# Fitting a minibinder to 3-hydroxyacyl-CoA dehydrogenase

The surface this binder covers consists mostly of β-strands, where hydrophobic side chains lie among polar and positively charged ones. It belongs to a 3-hydroxyacyl-CoA dehydrogenase from Actinomycetes, and the sequence may be just one domain. The 68-residue minibinder meets it with its second and third helices.

Target: MTLTNQVATDQPDPAKFFAEICAAYVEVLAGLRRPEQLARWLSDGAYYDVCQRYRRGARQRQLTGTNHRPEIVLRTTKTFLTDKNAYQGVVILQISGAVKAVSVRAELIHERFRITELVLISS

Starting binder: MSEEEKEKKALKIAEEAFKEIGADFGDENIEKMTKAAALASFLLNKNGFSPSEIVRFVEIELDKVSNQ

Co-folded model of the target and the binder:
């Protein structure tokens, strides 16, 4: 409702976008989604980092012999405007019963977000 | 344990995790806030709190440090 009434279409919602991107990122780490499916929203550096973590996740699954699909539940997103067109945020989500946190940095360019940093923090 | 005692214990665990990482009031360092949230989540899990409880208490601490 608020999105249609706010007509802030030239001001996209960072919290919704960050939460969605983080859920997709966790799917990449779990091998359920290819990194290329996120590439259009990532800076070159962030994309490289995602690809490297995808490879590490694949190796870990091979070593442990697990191929199960994690349950991913989005919980809380906090976003901070750090500059006229730059955002940072923390996304809290649940992965197979464990609560995890993701650090996100993004720029707003031509009304589209470009993720410059995306890091899942392990305990 | 009463609900009040559980809440007090959980808040203390989360608060101490944030202090250990150095994520204090008015901290704008996202990496520190994220690490503190992860540590708090880990410690609350080790103390037997459910995922829903963990999220609630971590969010309370995130709100404190991010708003001040």
């Amino acid at each position: 409702m608020t999105l249609t009434n706010q007509v802030a279409t030239d001001q996209p919602d960072p919290a919704k976008f960050f939460a969605e991107i983080c859920a997709a990122y966790v799917e990449v780490l779990a091998g359920l989604r290819r990194p290329e499916q996120l590439a259009r929203w990532l800076s070159d550096g962030a994309y490289y980092d995602v690809c490297q973590r995808y490879r590490r996740g694949a190796r870990q699954r091979q070593l442990t012999g697990t191929n199960h699909r994690p349950e991913i539940v989005l919980r809380t997103t906090k976003t901070f405007l750090t500059d006229k067109n730059a955002y940072q945020g923390v996304v809290i989500l649940q992965i197979s019963g464990a609560v995890k946190a993701v650090s996100v940095r993004a720029e707003l360019i031509h009304e589209r977000f470009r993720i410059t940093e995306l890091v899942l923090i392990s305990s | 344990m009463s609900e009040e005692e559980k809440e007090k214990k959980a808040l203390k665990i989360a608060e101490e995790a944030f202090k250990e990482i150095g994520a204090d009031f008015g901290d704008e360092n996202i990496e520190k806030m994220t690490k503190a949230a992860a540590l708090a989540s880990f410690l609350l899990n080790k103390n037997g709190f459910s995922p829903s409880e963990i999220v609630r208490f971590v969010e309370i601490e995130l709100d404190k440090v991010s708003n001040q």

Every structure and binding verdict here is computed rather than measured. Each step makes replacements in the best design so far and is compared with it.

## Helices 2 and 3 against the strands

Step 1. Do I30L, T34I and S41I, all in binder helix 2, favour or disfavour binding?

Prediction: They strongly disfavour it. Originally, I30 rests against the target's F80, Q88, G89 and V90, T34 against its A101, V102, S103 and I121, and S41 against its V99. The variant cannot be placed reliably. Crowding is plausible, but no single replacement can be blamed.

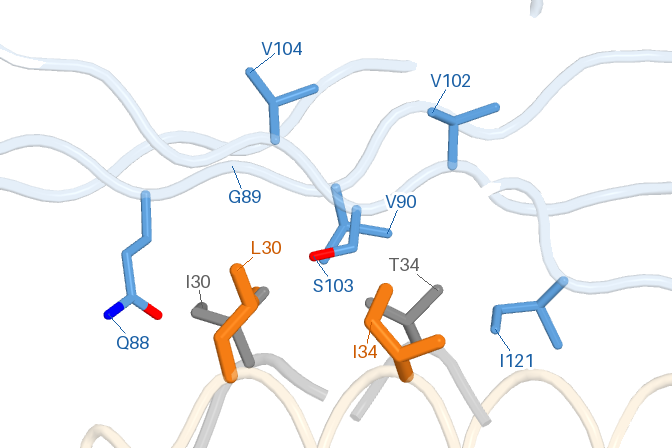
T34I and I30L near target Q88, V90, S103 and I121, with old side chains gray, new ones orange and target residues blue. In every panel, a dashed line is a polar contact in that particular model; the description keeps to bonds found in a majority of the models.

Step 2. Would you keep or drop a variant with F42N in helix 2 and I54Y in helix 3?

Prediction: Drop it; modelled binding suffers. N42 still touches target S123 and adds a hydrogen bond to it, while Y54 trades contact with target V99 for a hydrogen bond to Q94. Binder A38 and S41 also lose target I121 and V99, respectively. The polar gains apparently do not repay the lost hydrophobic packing.

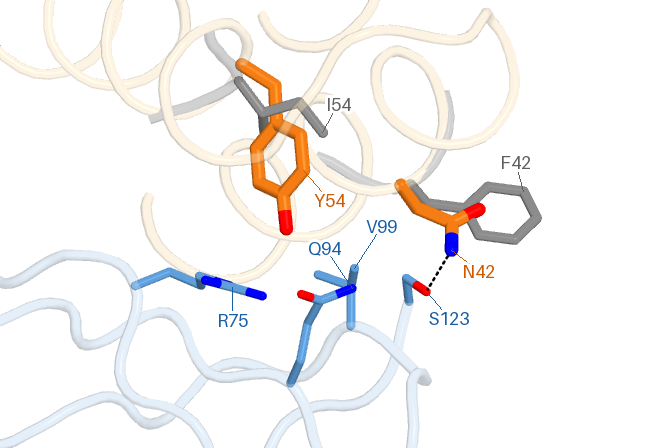
I54Y and F42N near target R75, Q94, V99 and S123, with the old binder laid onto the new pose.

Step 3. True or false: A37V in helix 2, with S52W and V55E in helix 3, changes binding very little?

Prediction: False; computed binding deteriorates sharply. Binder A37 and S52 only graze the target, whereas V55 lies against its R75 and V99. No dependable arrangement emerges for the variant. Glutamate might suit the arginine, but burying its charge beside valine could be costly.

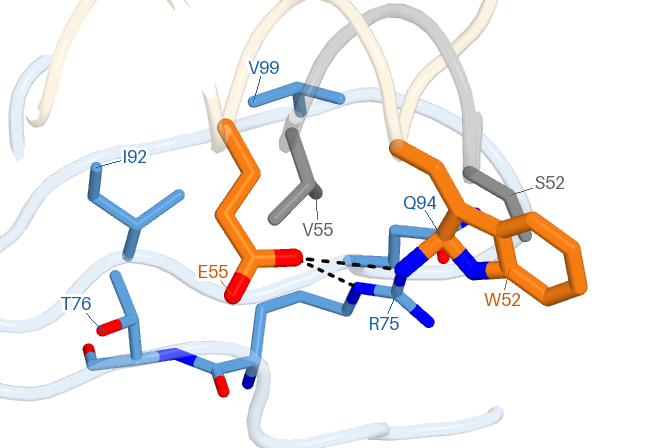
V55E and S52W near target R75, T76, I92, Q94 and V99.

Step 4. Does a variant with E20K in helix 1 and E31L in helix 2 outperform the best design so far?

Prediction: No; it underperforms. Binder position 20 has no lasting target contact either way. E31 skims target S103, while L31 settles against target V119. That hydrophobic pairing looks reasonable, so the contacts do not explain the loss.

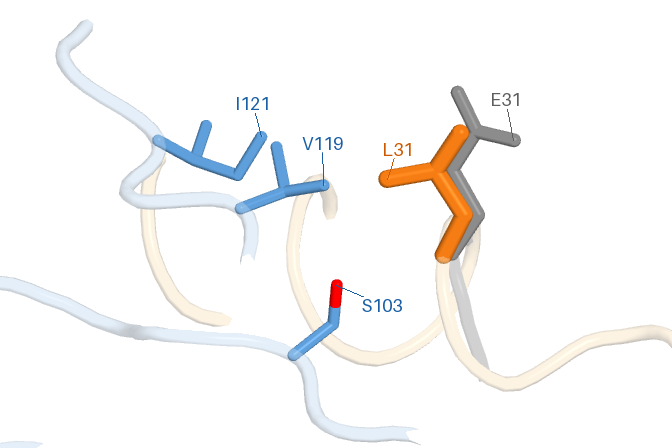
E31L near target S103, V119 and I121.

Step 5. How do E59S and L62V, both in helix 3, change binding?

Prediction: They erode it severely. Binder E59 hydrogen-bonds to target T76 and forms a salt bridge with K78, while binder L62 covers target I92. The variant's placement is uncertain, but the shorter side chains probably fall short of these partners.

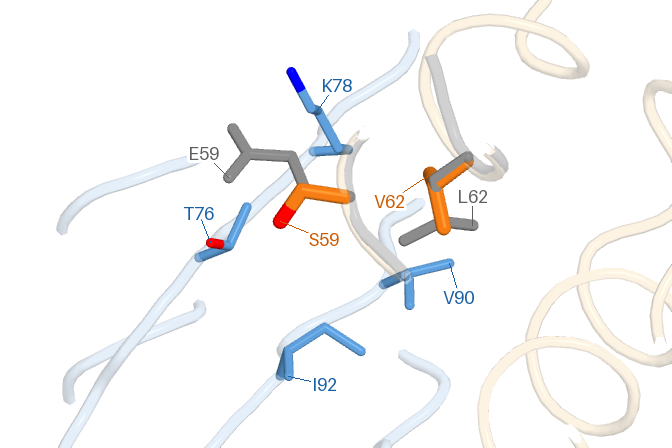
E59S and L62V near target T76, K78, V90 and I92, with the variant laid onto the earlier design's pose.

Step 6. Does A37R in helix 2, with S52T and S66Y in helix 3, tend to improve or spoil binding?

Prediction: It tends to spoil it badly. Binder A37 sits just within reach of target I92 and A101, S52 brushes target R75, and S66 touches target F80. The new contacts cannot be trusted, though a long, charged arginine seems ill suited to hydrophobic neighbours.

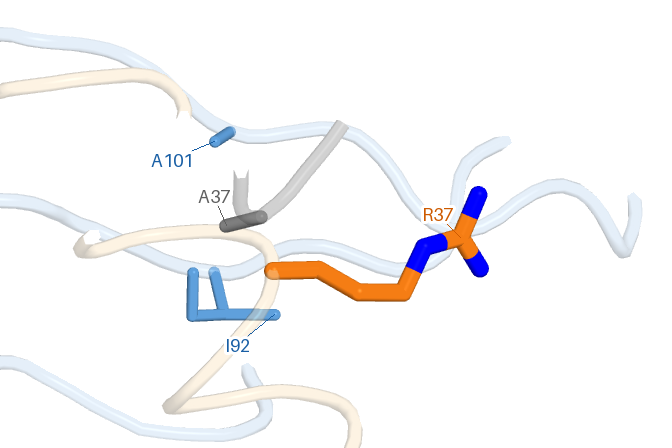
A37R near target I92 and A101.

Step 7. Do E31L and N47E in helix 2, with S52D in helix 3, favour or disfavour binding?

Prediction: They strongly favour it, and all three carry forward. D52 forms a salt bridge with target R75, which serine hardly reaches. L31 again meets target V119, and position 47 still has no stable partner. Binder I30 gains target R105, while P51 loses target G97. Since E31L also appears in the losing step 4, the charge pair is a tempting explanation, but it is not tested alone.

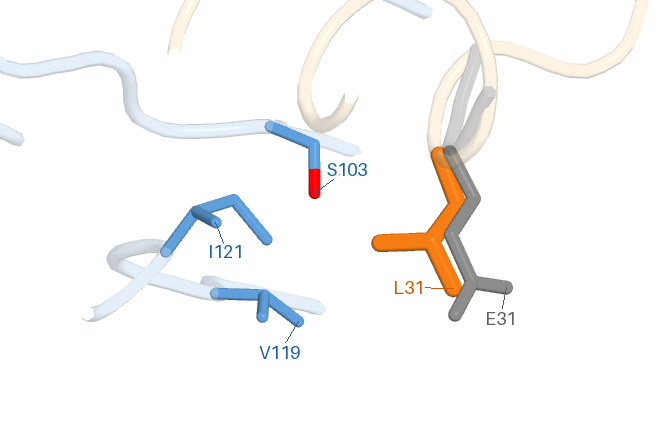
E31L beside target S103, V119 and I121.

## Around target F80, V90 and I121

Step 8. Would you keep or drop I30F and M33G in helix 2, combined with E59I in helix 3?

Prediction: Drop them; expected binding suffers greatly. F30 keeps target Q88 and R105 and reaches E117, but gives up isoleucine's contacts with F80, G89, V90 and S103. G33, lacking a side chain, also loses target F80. I59 touches target T76, K78 and I92 but cannot make glutamate's hydrogen bond. Uncovering the hydrophobic patch probably contributes.

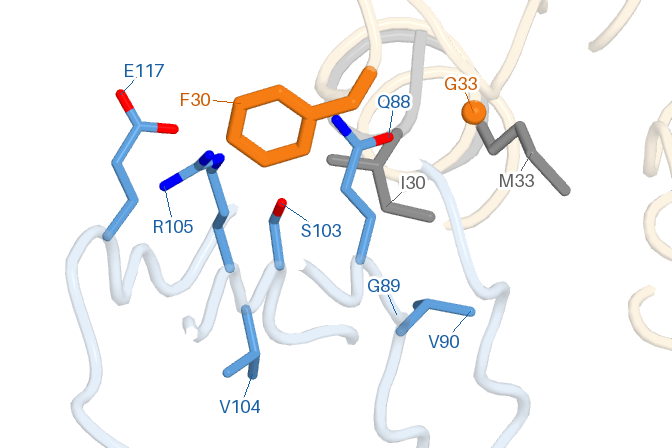
I30F and M33G near target Q88, V90, R105 and E117.

Step 9. True or false: A38L in helix 2 and L62I in helix 3 make little difference to binding?

Prediction: False; modelled binding deteriorates steeply. Where alanine meets target I121, L38 also reaches V99, K100, A101, S122 and S123. I62 keeps target K78 but swaps I92 for F80. Meanwhile, binder I54 and V55 both lose target V99, suggesting that extra bulk on one helix may unseat the other.

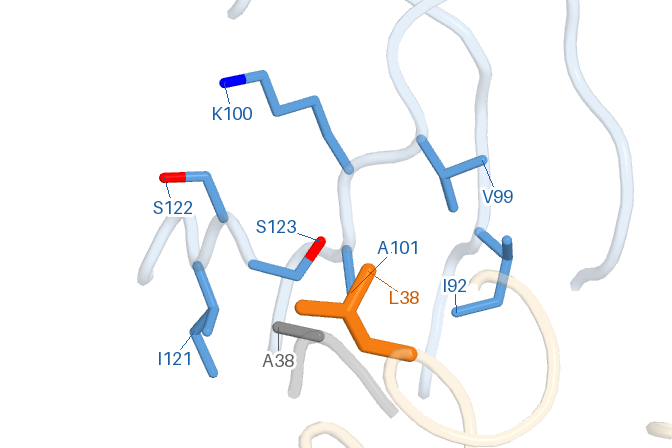
A38L near target V99, A101, I121 and S123.

Step 10. Does I30T in helix 2, paired with V55W in helix 3, outperform the best design so far?

Prediction: No; it underperforms by a wide margin. No trustworthy complex emerges. Threonine brings a hydroxyl to where I30 covers target F80 and V90, and tryptophan may be too large for valine's place against target R75 and V99.

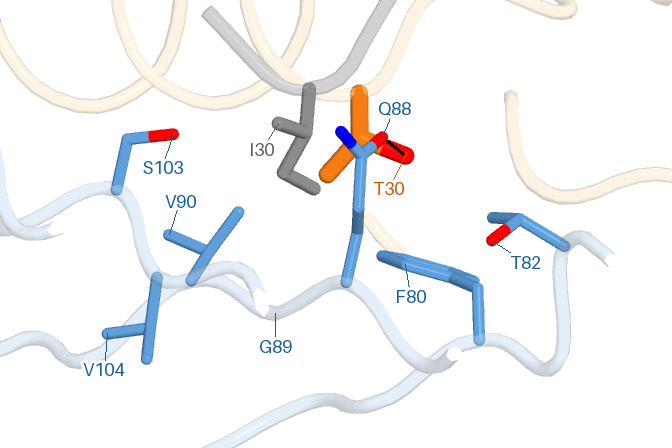
I30T near target F80, Q88, G89 and V90.

Step 11. What do T34I and A38T, a turn apart in helix 2, do to binding?

Prediction: They erode it heavily. Both original residues touch target I121, and T34 also nestles against target V90, A101, V102 and S103. The variant's geometry is unresolved, but larger branched side chains may hold the helix off the strands.

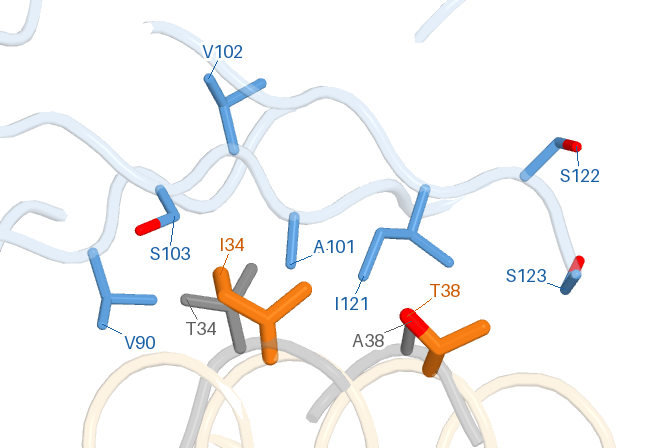
T34I and A38T near target V90, A101, S103 and I121.

Step 12. Is N29S in the binder loop, with M33S and T34V in helix 2, likely to improve or spoil binding?

Prediction: It is likely to spoil it severely. N29 only brushes target Q88 and R105, M33 leans on target F80, and T34 lies against the strands. With no reliable placement, the cause is open: serine lacks methionine's reach, and valine keeps threonine's shape but lacks its hydroxyl.

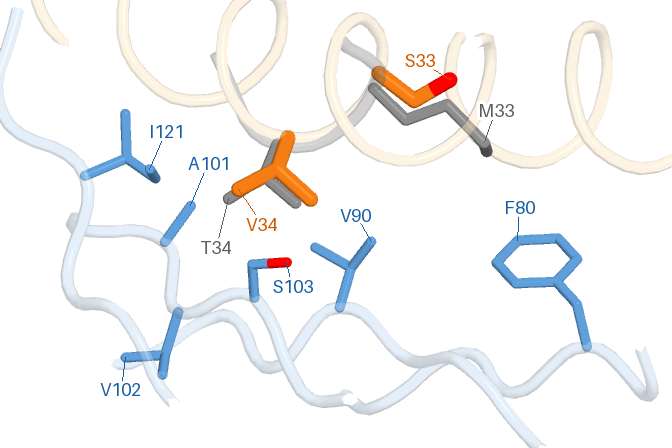
T34V and M33S near target F80, V90, A101 and S103.

Step 13. Do I30L and T34I in helix 2, this time without S41I, favour or disfavour binding?

Prediction: They strongly disfavour it. Their close fit around target V90 and S103 gives way to an uncertain arrangement, so the pair is harmful even with binder S41 intact. This patch seems to demand shape as well as hydrophobicity.

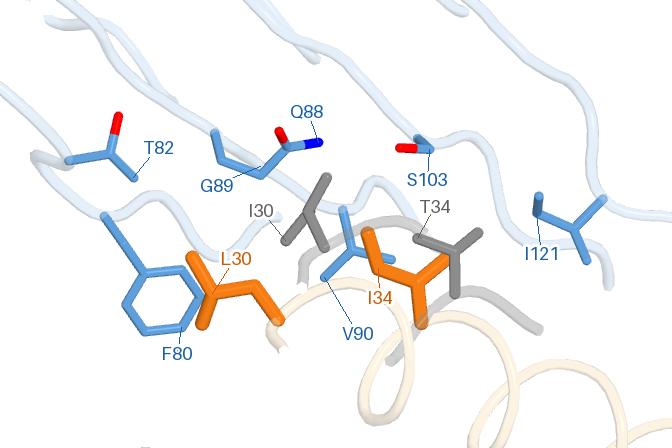
I30L and T34I near target F80, V90, S103 and I121.

## The rim of the interface and its neighbours

Step 14. Would you keep or drop F42L in helix 2 together with L62G in helix 3?

Prediction: Drop them; computed binding suffers badly. F42 contacts target S123, and L62 spans target K78 and I92. Where the variant sits is unclear, but glycine removes a packing side chain and may also destabilize the helix.

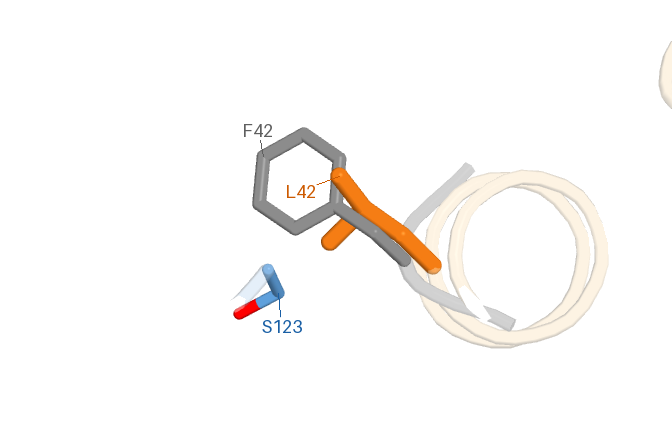
F42L near target S123.

Step 15. True or false: E28L in the binder loop and I30V in helix 2 leave binding much as it is?

Prediction: False; modelled binding improves, and both carry forward. E28 scarcely reaches target Q88, whereas L28 lies against target F80. The smaller V30 retains target F80, Q88 and G89 but loses V90, S103, R105 and a backbone hydrogen bond to Q88. Binder L31 also leaves target V119. Better hydrophobic cover of the aromatic ring may outweigh these losses, although neither replacement is isolated.

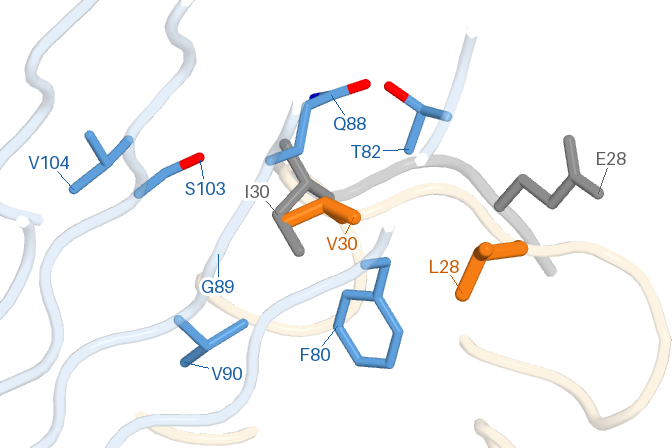
I30V and E28L near target F80, Q88, G89 and V90.

Step 16. Does a variant with M33S and A38T in helix 2 outperform the best design so far?

Prediction: No; it falls far behind. S33 loses methionine's contact with target F80. T38 keeps target I121 and hydrogen-bonds to the backbone there and at A101. The binder shifts, and its L28 leaves target F80 too. Again, new hydrogen bonds seem a poor exchange for hydrophobic cover.

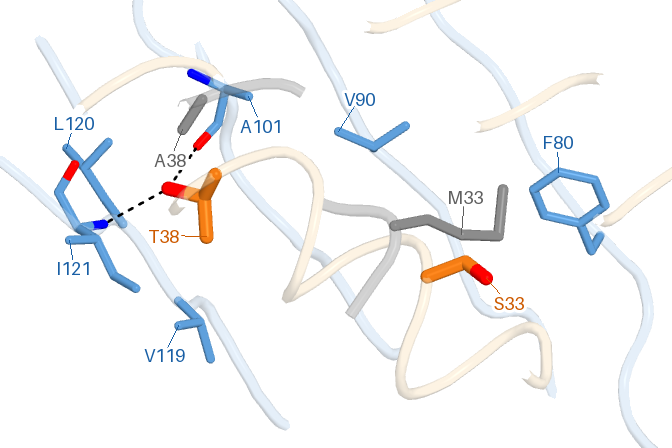
A38T and M33S near target F80, V90, A101 and I121.

Step 17. How does K35V in helix 2, with D52E and S66M in helix 3, change binding?

Prediction: It erodes it greatly. V35 retains little of lysine's contact with target I121, and E52 loses the salt bridge to target R75 despite keeping the charge. M66 touches target K78 as well as F80, while binder T34 loses target V90. Side-chain length may matter for the charge pair, though any of the three could contribute.

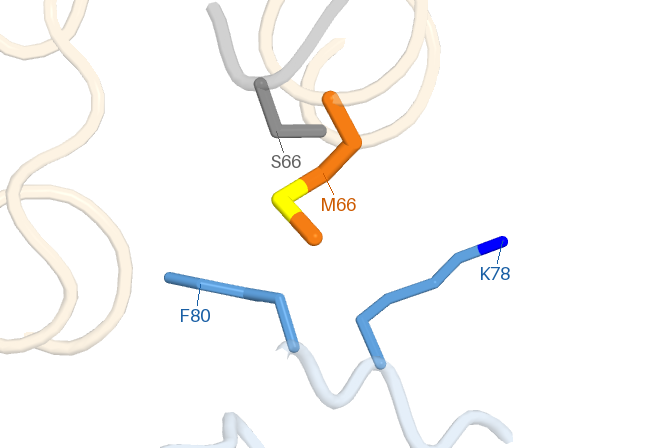
S66M near target K78 and F80.

## What this surface wants

The best design overall carries E28L, I30V, E31L, N47E and S52D. It is predicted to bind far better than the start, with a confidently modelled interface.

Final binder: MSEEEKEKKALKIAEEAFKEIGADFGDLNVLKMTKAAALASFLLNKEGFSPDEIVRFVEIELDKVSNQ

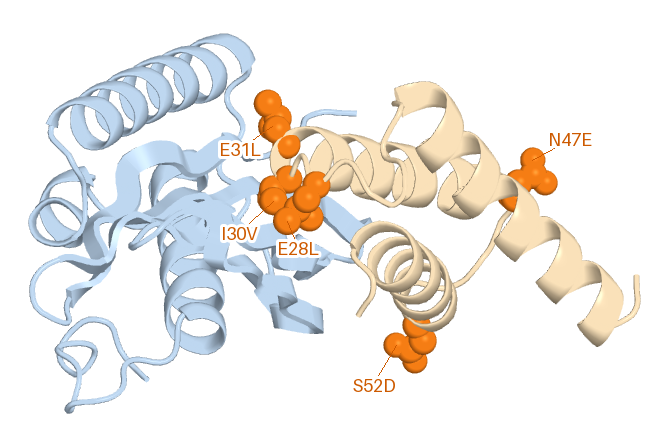
The final complex, with the target pale blue, the binder pale orange and side chains that differ from the start as orange spheres.

The predictions favour hydrophobic cover for target F80, supplied by binder L28, V30 and M33. Along helix 2 they favour small residues, with T34 against the strands and A38 beside target I121. On helix 3, they favour medium-sized aliphatic side chains: I54 and V55 on target V99, and L62 on target I92. Acidic residues complete the fit, with binder D52 pairing with target R75, and binder E59 and D63 with target K78.

Because the replacements come in groups, rules for single positions remain inferences. The predictions argue against added bulk at binder positions 34, 37, 38 and 55, an aromatic or polar residue at 30, shortening 33, 59 or 62, and giving up hydrophobic packing to gain a hydrogen bond.